# A nanobody against ribosomal protein bS18-alanine N-acetyltransferase

A tryptophan at the end of a helix is the landmark of this site on [ribosomal protein bS18]-alanine N-acetyltransferase from Eubacteriales. Around it lie small, aliphatic and charged side chains.

Target: MALSDAEKVAELERLCFSLPWSKRLVEESVSSPFDTGFVLEQGGEILAYGILSIVAGEGEIQRIAVLPEQRRRGLASKVMEAMKDYAIEQKAESILLEVRQSNEAARNLYKAWGFCEEGIRKGYYSDPKEDAILMGLRGL

Starting nanobody: EVQLVESGGGLVQAGGSLRLSCVASGITSSNSLLAWYRQPPGNERDWVATIYEGRLRYADSVKGRFTVSRDNAKNTLYLQMNSLEPEDTATYYCWDEGNNIWGQGTLVTVSS

Predicted starting complex, target first:
Amino acid sequence: MALSDAEKVAELERLCFSLPWSKRLVEESVSSPFDTGFVLEQGGEILAYGILSIVAGEGEIQRIAVLPEQRRRGLASKVMEAMKDYAIEQKAESILLEVRQSNEAARNLYKAWGFCEEGIRKGYYSDPKEDAILMGLRGL
Amino acid sequence: EVQLVESGGGLVQAGGSLRLSCVASGITSSNSLLAWYRQPPGNERDWVATIYEGRLRYADSVKGRFTVSRDNAKNTLYLQMNSLEPEDTATYYCWDEGNNIWGQGTLVTVSS
């Protein structure tokens, strides 16, 4: 992910999330030494992306999204594979994430990738208000 | 429109084996992650095994006993279950991540 991708990523954010990251927040992430952005691009269009943060051997998936009309192509798993492979290459011991309780497709995807549900953070999300499921992939 | 149909479930004694099949009809993505889940009686659906582009993953409770495989020519996902235990009793479902669809399930009962 490059700084020049930020506008397209921010546009995808608005399509996927009720509280989207702004272009500026994406640019700050690209410039951060702790964050790594992953894009899946076709014909100049960003179809999917993810942002992985790694600090002190602990990874955190900050964002993962697929353009809504592209979801039937397995693109989420391609982004997951890239992030997991990078985390292993960087010798991370774990990957953590939060997901909306109602997001069954994402929770099933994460379980299929080996994540375990580890807790619930009540009222964590807004717009609408919703609990977060805390998930972790341990023993990388 | 994609549909998934599981088969091969049944009653088996502990220590026995079964092979489950999941046949996909319709358009499937070759990049899709495919998985087996199971729902024990009175419990939530739980992950069992995953196949993604030749990579295989298993829940700890089934490692070394279960094998997932895929026959792309037949659009079929398999689950070979060996050394079955009563705790493996469940309705088994296949899941296509790309389309976010489930099969109707096939019941496996392991008697002690």
């Amino acid at each position: 992910m490059a700084l020049s991708d930020a506008e397209k990523v921010a546009e995808l954010e608005r399509l996927c999330f009720s509280l989207p990251w702004s272009k500026r927040l994406v640019e700050e992430s690209v410039s951060s030494p702790f964050d790594t952005g992953f894009v899946l691009e076709q014909g100049g269009e960003i179809l999917a992306y993810g942002i992985l943060s790694i600090v002190a051997g602990e990874g955190e998936i900050q964002r993962i999204a697929v353009l809504p009309e592209q979801r039937r192509r397995g693109l989420a798993s391609k982004v997951m594979e890239a992030m997991k492979d990078y985390a292993i290459e960087q010798k991370a011991e774990s990957i953590l994430l939060e997901v909306r309780q109602s997001n069954e497709a994402a929770r099933n995807l994460y379980k299929a990738w080996g994540f375990c549900e580890e807790g619930i953070r009540k009222g964590y999300y807004s717009d609408p208000k919703e609990d977060a499921i805390l998930m972790g992939l341990r023993g990388l | 429109e994609v549909q998934l149909v599981e088969s091969g479930g049944g009653l088996v004694q502990a220590g026995g084996s079964l092979r489950l099949s999941c046949v996909a009809s319709g358009i499937t993505s070759s990049n899709s992650l495919l998985a087996w889940y199971r729902q024990p009686p009175g419990n939530e659906r739980d992950w069992v095994a995953t196949i993604y582009e030749g990579r295989l993953r298993y829940a700890d409770s089934v490692k070394g006993r279960f094998t997932v495989s895929r026959d792309n020519a037949k659009n079929t996902l398999y689950l070979q279950m060996n050394s079955l235990e009563p705790e493996d009793t469940a309705t088994y479902y296949c899941w296509d991540e790309g389309n976010n669809i489930w099969g109707q399930g096939t019941l496996v009962t392991v008697s002690s």

All structures and outcomes here come from comparing computed models, and none is measured. Numbering is sequential along each chain, with no antibody scheme applied. Each round mutates the baseline, meaning the best nanobody so far.

## CDR1 and CDR3

Round 1. What do A35→L and E97→I do? Binder A35 grazes target A112, and E97 rests against target L109.

Prediction: Binding is far weaker, with no reliable placement of the nanobody. Leucine may crowd a tight space, or position 97 may need a polar group.

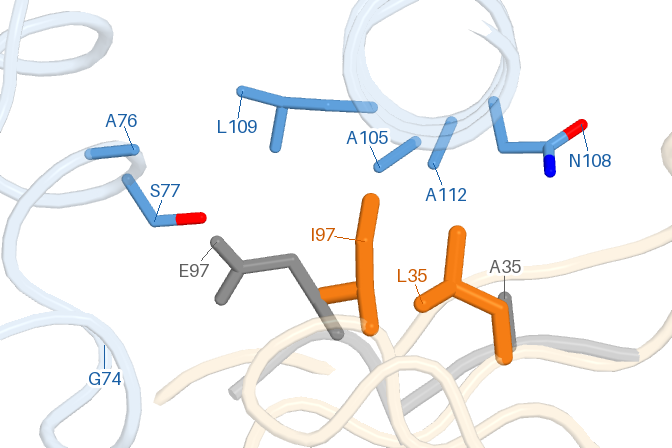
A35→L and E97→I on the baseline's pose near target L109 and A112, with old side chains gray, new ones orange and target residues blue. The close-ups each come from a single predicted structure, whose polar contacts are dashed; only those that persist from model to model count as bonds in the text.

Round 2. What about N31→D with N99→Q? Binder N31 lies against target K78, while N99 just reaches target R72.

Prediction: The complex is about as stable as before. D31 forms a salt bridge with K78, and Q99 leans on R72 and hydrogen-bonds to its backbone, yet these contacts bring no net gain.

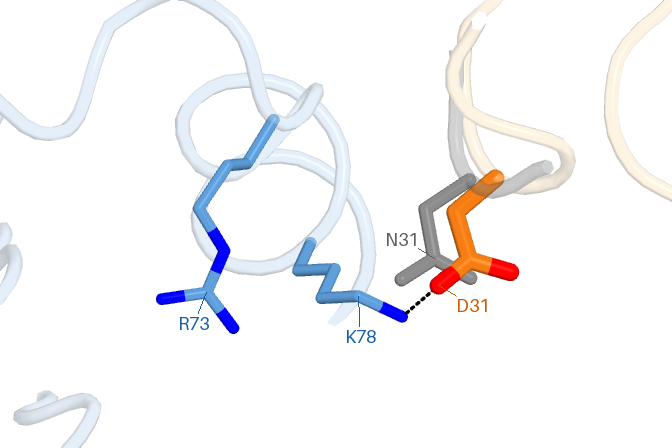
N31→D beside target R73 and K78.

Round 3. How does G98→A fare with N99→Q? Binder G98 skims target R71, R72 and G74, and N99 brushes R72.

Prediction: This pair comes out ahead, and both mutations enter the baseline. A98 lightly touches target R72, R73 and G74, and the longer Q99 hydrogen-bonds to the R72 backbone. Alanine may stiffen CDR3 and support that bond, though neither mutation is tried alone.

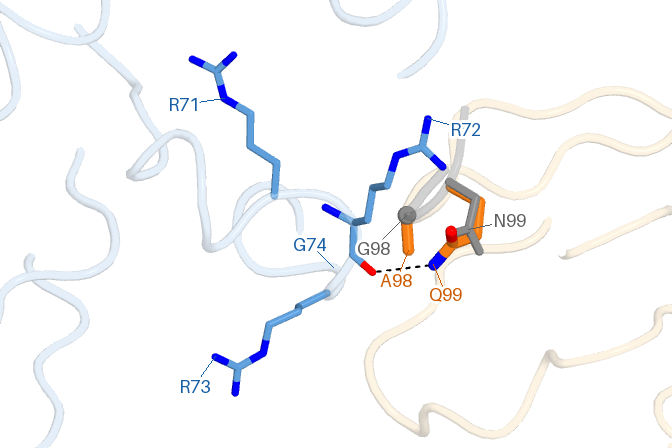
G98→A and N99→Q along target R71 to G74.

## Around target K78, E81 and D85

Round 4. What follows from S29→E and E53→D? Binder S29 hardly meets target R73, and E53 sits near the like charge of target E81.

Prediction: Binding is essentially unchanged. E29 still only grazes R73, and D53 stays near E81, so any repulsion probably remains.

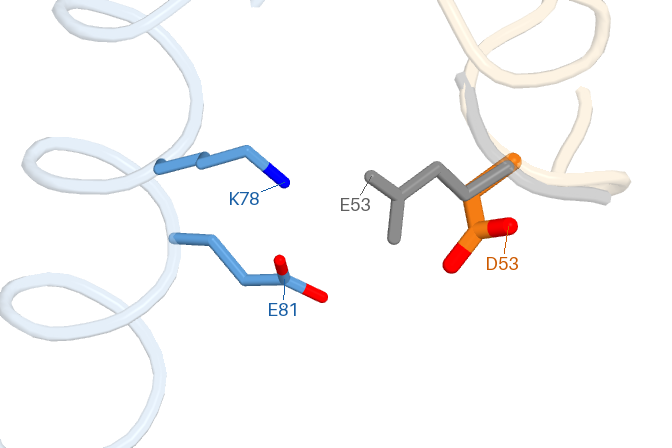
E53→D near target K78 and E81.

Round 5. And N31→D with L34→M? Binder N31 rests on target K78, whereas L34 has no lasting target contact.

Prediction: The variant draws level with the baseline. Neither new residue holds a contact, suggesting that the touch on K78 contributes little.

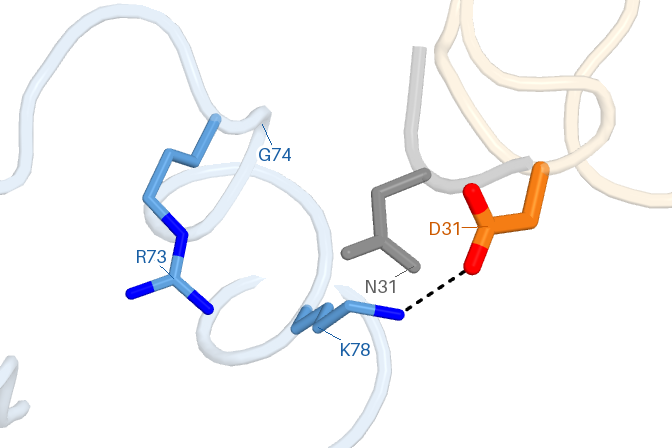
N31→D with target R73, G74 and K78.

Round 6. What happens with E53→D and R55→K? Binder E53 is close to target E81, while R55 lies on E81 and forms salt bridges with it and target D85.

Prediction: Stability hardly moves. D53 remains near E81, and K55 bridges to E81 but not D85. A positive charge paired with E81 may be enough.

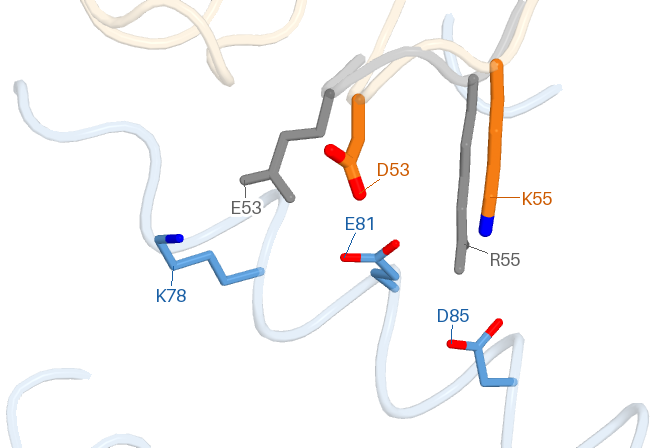
E53→D and R55→K facing target K78, E81 and D85.

## The R72 loop and the W113 surface

Round 7. Where do A98→F and Q99→N lead? Binder A98 skims target R72, R73 and G74, and Q99 bonds to the R72 backbone.

Prediction: The pair greatly destabilizes the complex, leaving no dependable pose. The starting design binds in the model with N99, so the bulky phenylalanine is the likelier cause.

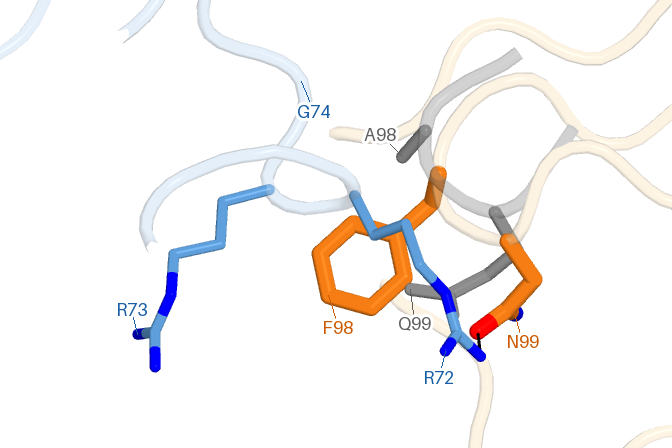
A98→F and Q99→N by target R72, R73 and G74.

Round 8. How do L33→I and E53→I compare? Binder L33 nestles against target A112 and W113, and E53 neighbors target E81.

Prediction: They fall far behind, and the binding geometry becomes uncertain. Isoleucine branches next to the backbone and may fit poorly at 33, or be ill suited to the charged surroundings of 53.

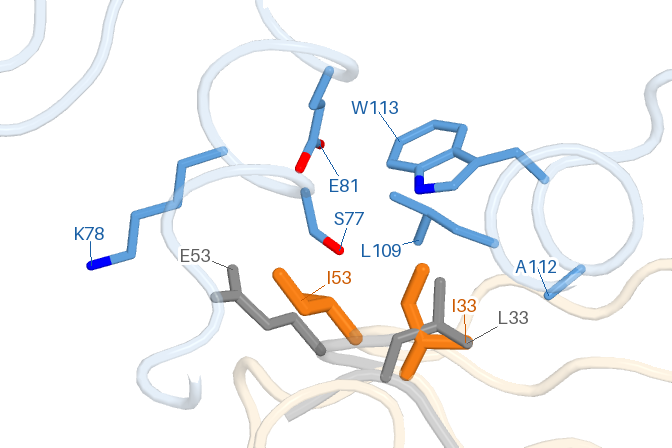
L33→I and E53→I near target E81, A112 and W113.

Round 9. What if N31→D accompanies R55→K? Binder N31 touches target K78, and R55 pairs with target E81 and D85.

Prediction: Binding stays much the same. D31 has no persistent partner and K55 bridges only to E81, again suggesting that the link to D85 is dispensable.

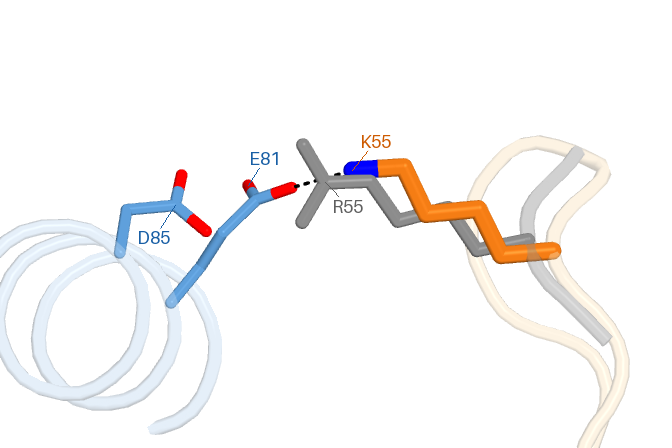
R55→K opposite target E81 and D85.

Round 10. What does N31→D do alongside R57→L? Binder N31 touches target K78. R57 lies on target W113 and hydrogen-bonds to its backbone, close to the positive charge of target K84.

Prediction: Binding is much stronger, and both mutations join the baseline. L57 keeps the contact with W113, while D31 has no stable partner. Binder Y37 now reaches target K111, and binder W47 reaches target G114. Since N31→D appears in several neutral rounds, leucine is the probable source of the gain: it covers the tryptophan without repelling K84.

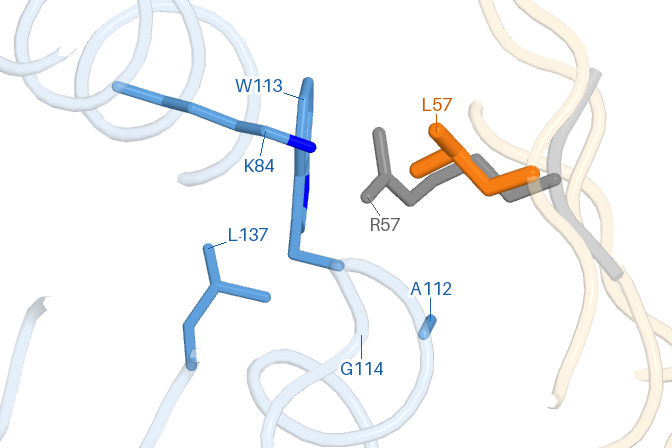
R57→L among target K84, W113 and G114.

## The helix from A105 to W113 and its neighbors

Round 11. What comes of T50→V and E97→L? Binder T50 rests on target A112 and hydrogen-bonds to its backbone. E97 lies on target L109 and bonds to target S77.

Prediction: The complex is strongly destabilized and has no well-defined pose. Neither new side chain can hydrogen-bond, so either loss could be responsible.

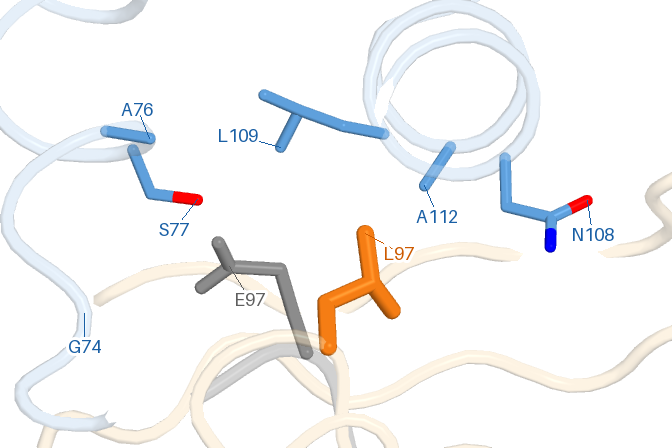
E97→L on the baseline's pose, near target S77 and L109.

Round 12. What about L57→R with Q99→G? Binder L57 covers target W113, and Q99 bonds to the backbone of target R72.

Prediction: The variant comes out far behind. R57 still touches W113 but brings its charge back beside target K84, and G99 only brushes R72. Binder Y37 loses target K111. New links from binder D31 to target K78 and binder Y52 to target E81 do not compensate. Renewed repulsion and a looser CDR3 may both contribute.

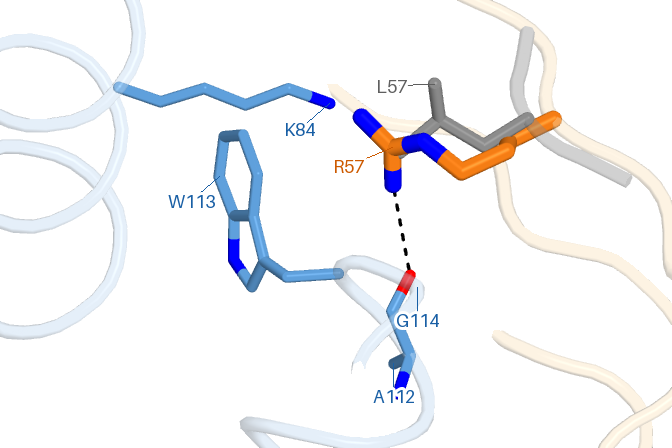
L57→R next to target K84 and W113.

Round 13. How do W95→I and N100→I fare? Binder W95 spreads over target N108 and L109, while N100 grazes target A105.

Prediction: Binding is much weaker, with no trustworthy placement. Isoleucine probably cannot replace the broad tryptophan ring against the helix, although the mutation at 100 may share the blame.

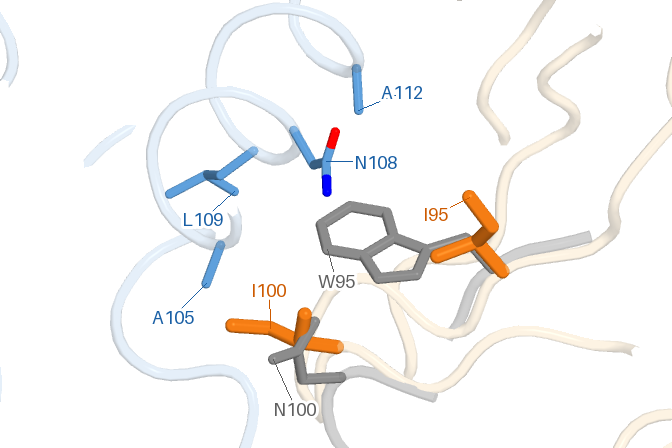
W95→I and N100→I on the baseline's pose, by target A105, N108 and L109.

Round 14. What follows from D31→N and Y52→W? Binder D31 has no regular partner, and Y52 lies against target S77, E81 and W113.

Prediction: The result is roughly a tie. N31 also stays free, and W52 keeps S77 and W113 while trading E81 for target K78. Binder A98 settles onto target R72, and binder E97 loses its bond to S77. Either aromatic ring seems to suit this surface.

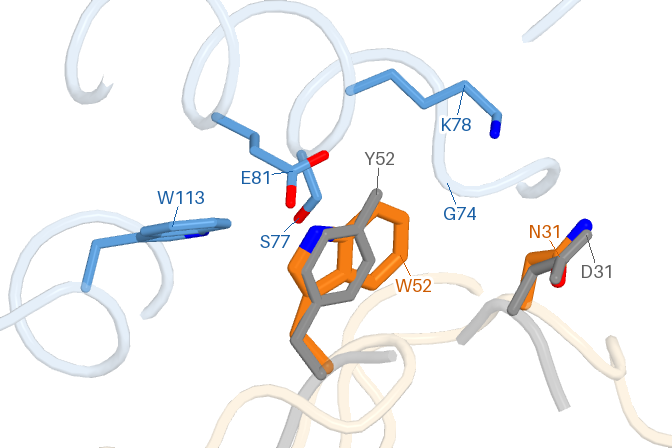
Y52→W and D31→N with target S77, K78, E81 and W113.

Round 15. What do W95→K and Q99→E do? Binder W95 contacts target N108 and L109, and Q99 bonds to the backbone of target R72.

Prediction: The pair falls far behind, and no convincing pose emerges. Lysine would put a charge against L109 in place of a flat ring, and glutamate lacks glutamine's hydrogen-bond donor. Either could explain the loss.

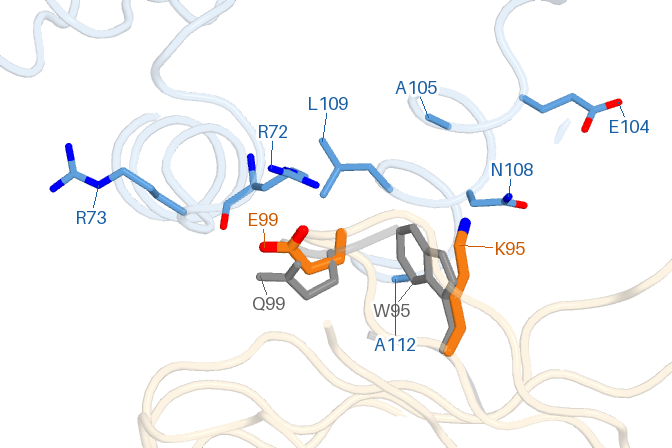
W95→K and Q99→E on the baseline's pose, near target R72, N108 and L109.

## The whole interface

The best design is the baseline from round 10, carrying N31→D, R57→L, G98→A and N99→Q. Its predicted binding is far stronger than that of the start, with moderate confidence in the modelled interface.

Final nanobody: EVQLVESGGGLVQAGGSLRLSCVASGITSSDSLLAWYRQPPGNERDWVATIYEGRLLYADSVKGRFTVSRDNAKNTLYLQMNSLEPEDTATYYCWDEAQNIWGQGTLVTVSS

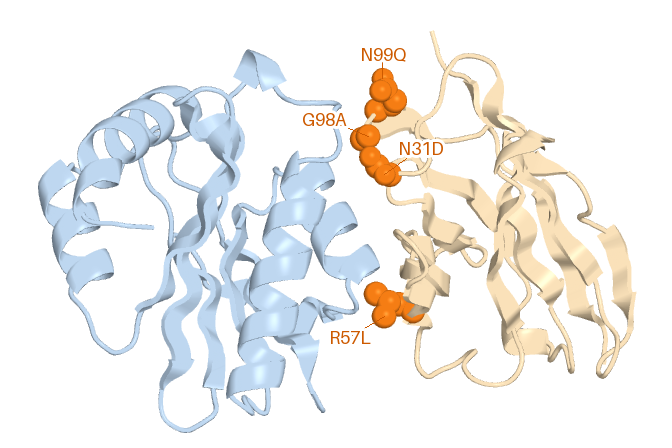
The final complex, with the target pale blue, the binder pale orange and side chains that differ from the start as orange spheres.

The predictions favor hydrophobic cover for the target's helix from N108 to W113. Binder L33, L57 and an aromatic residue at 52 surround target W113, and W95 lies over target N108 and L109. Framework residues Y37, W47 and W102, never varied here, extend that cover.

They also favor keeping polar groups at particular points: binder T50 for the target A112 backbone, E97 near target S77, Q99 for the target R72 backbone, and arginine or lysine at 55 facing target E81. Binder position 98 appears to suit a small residue such as alanine, while 29, 31 and 34 seem indifferent to the mutations tried.

The main thing to avoid is a positive charge at binder position 57, beside target K84. The predictions also count against replacing W95, adding bulk at 35 or 98, placing isoleucine at 33 or 53, and making 50 or 97 purely hydrophobic, though each of these warnings rests on paired mutations.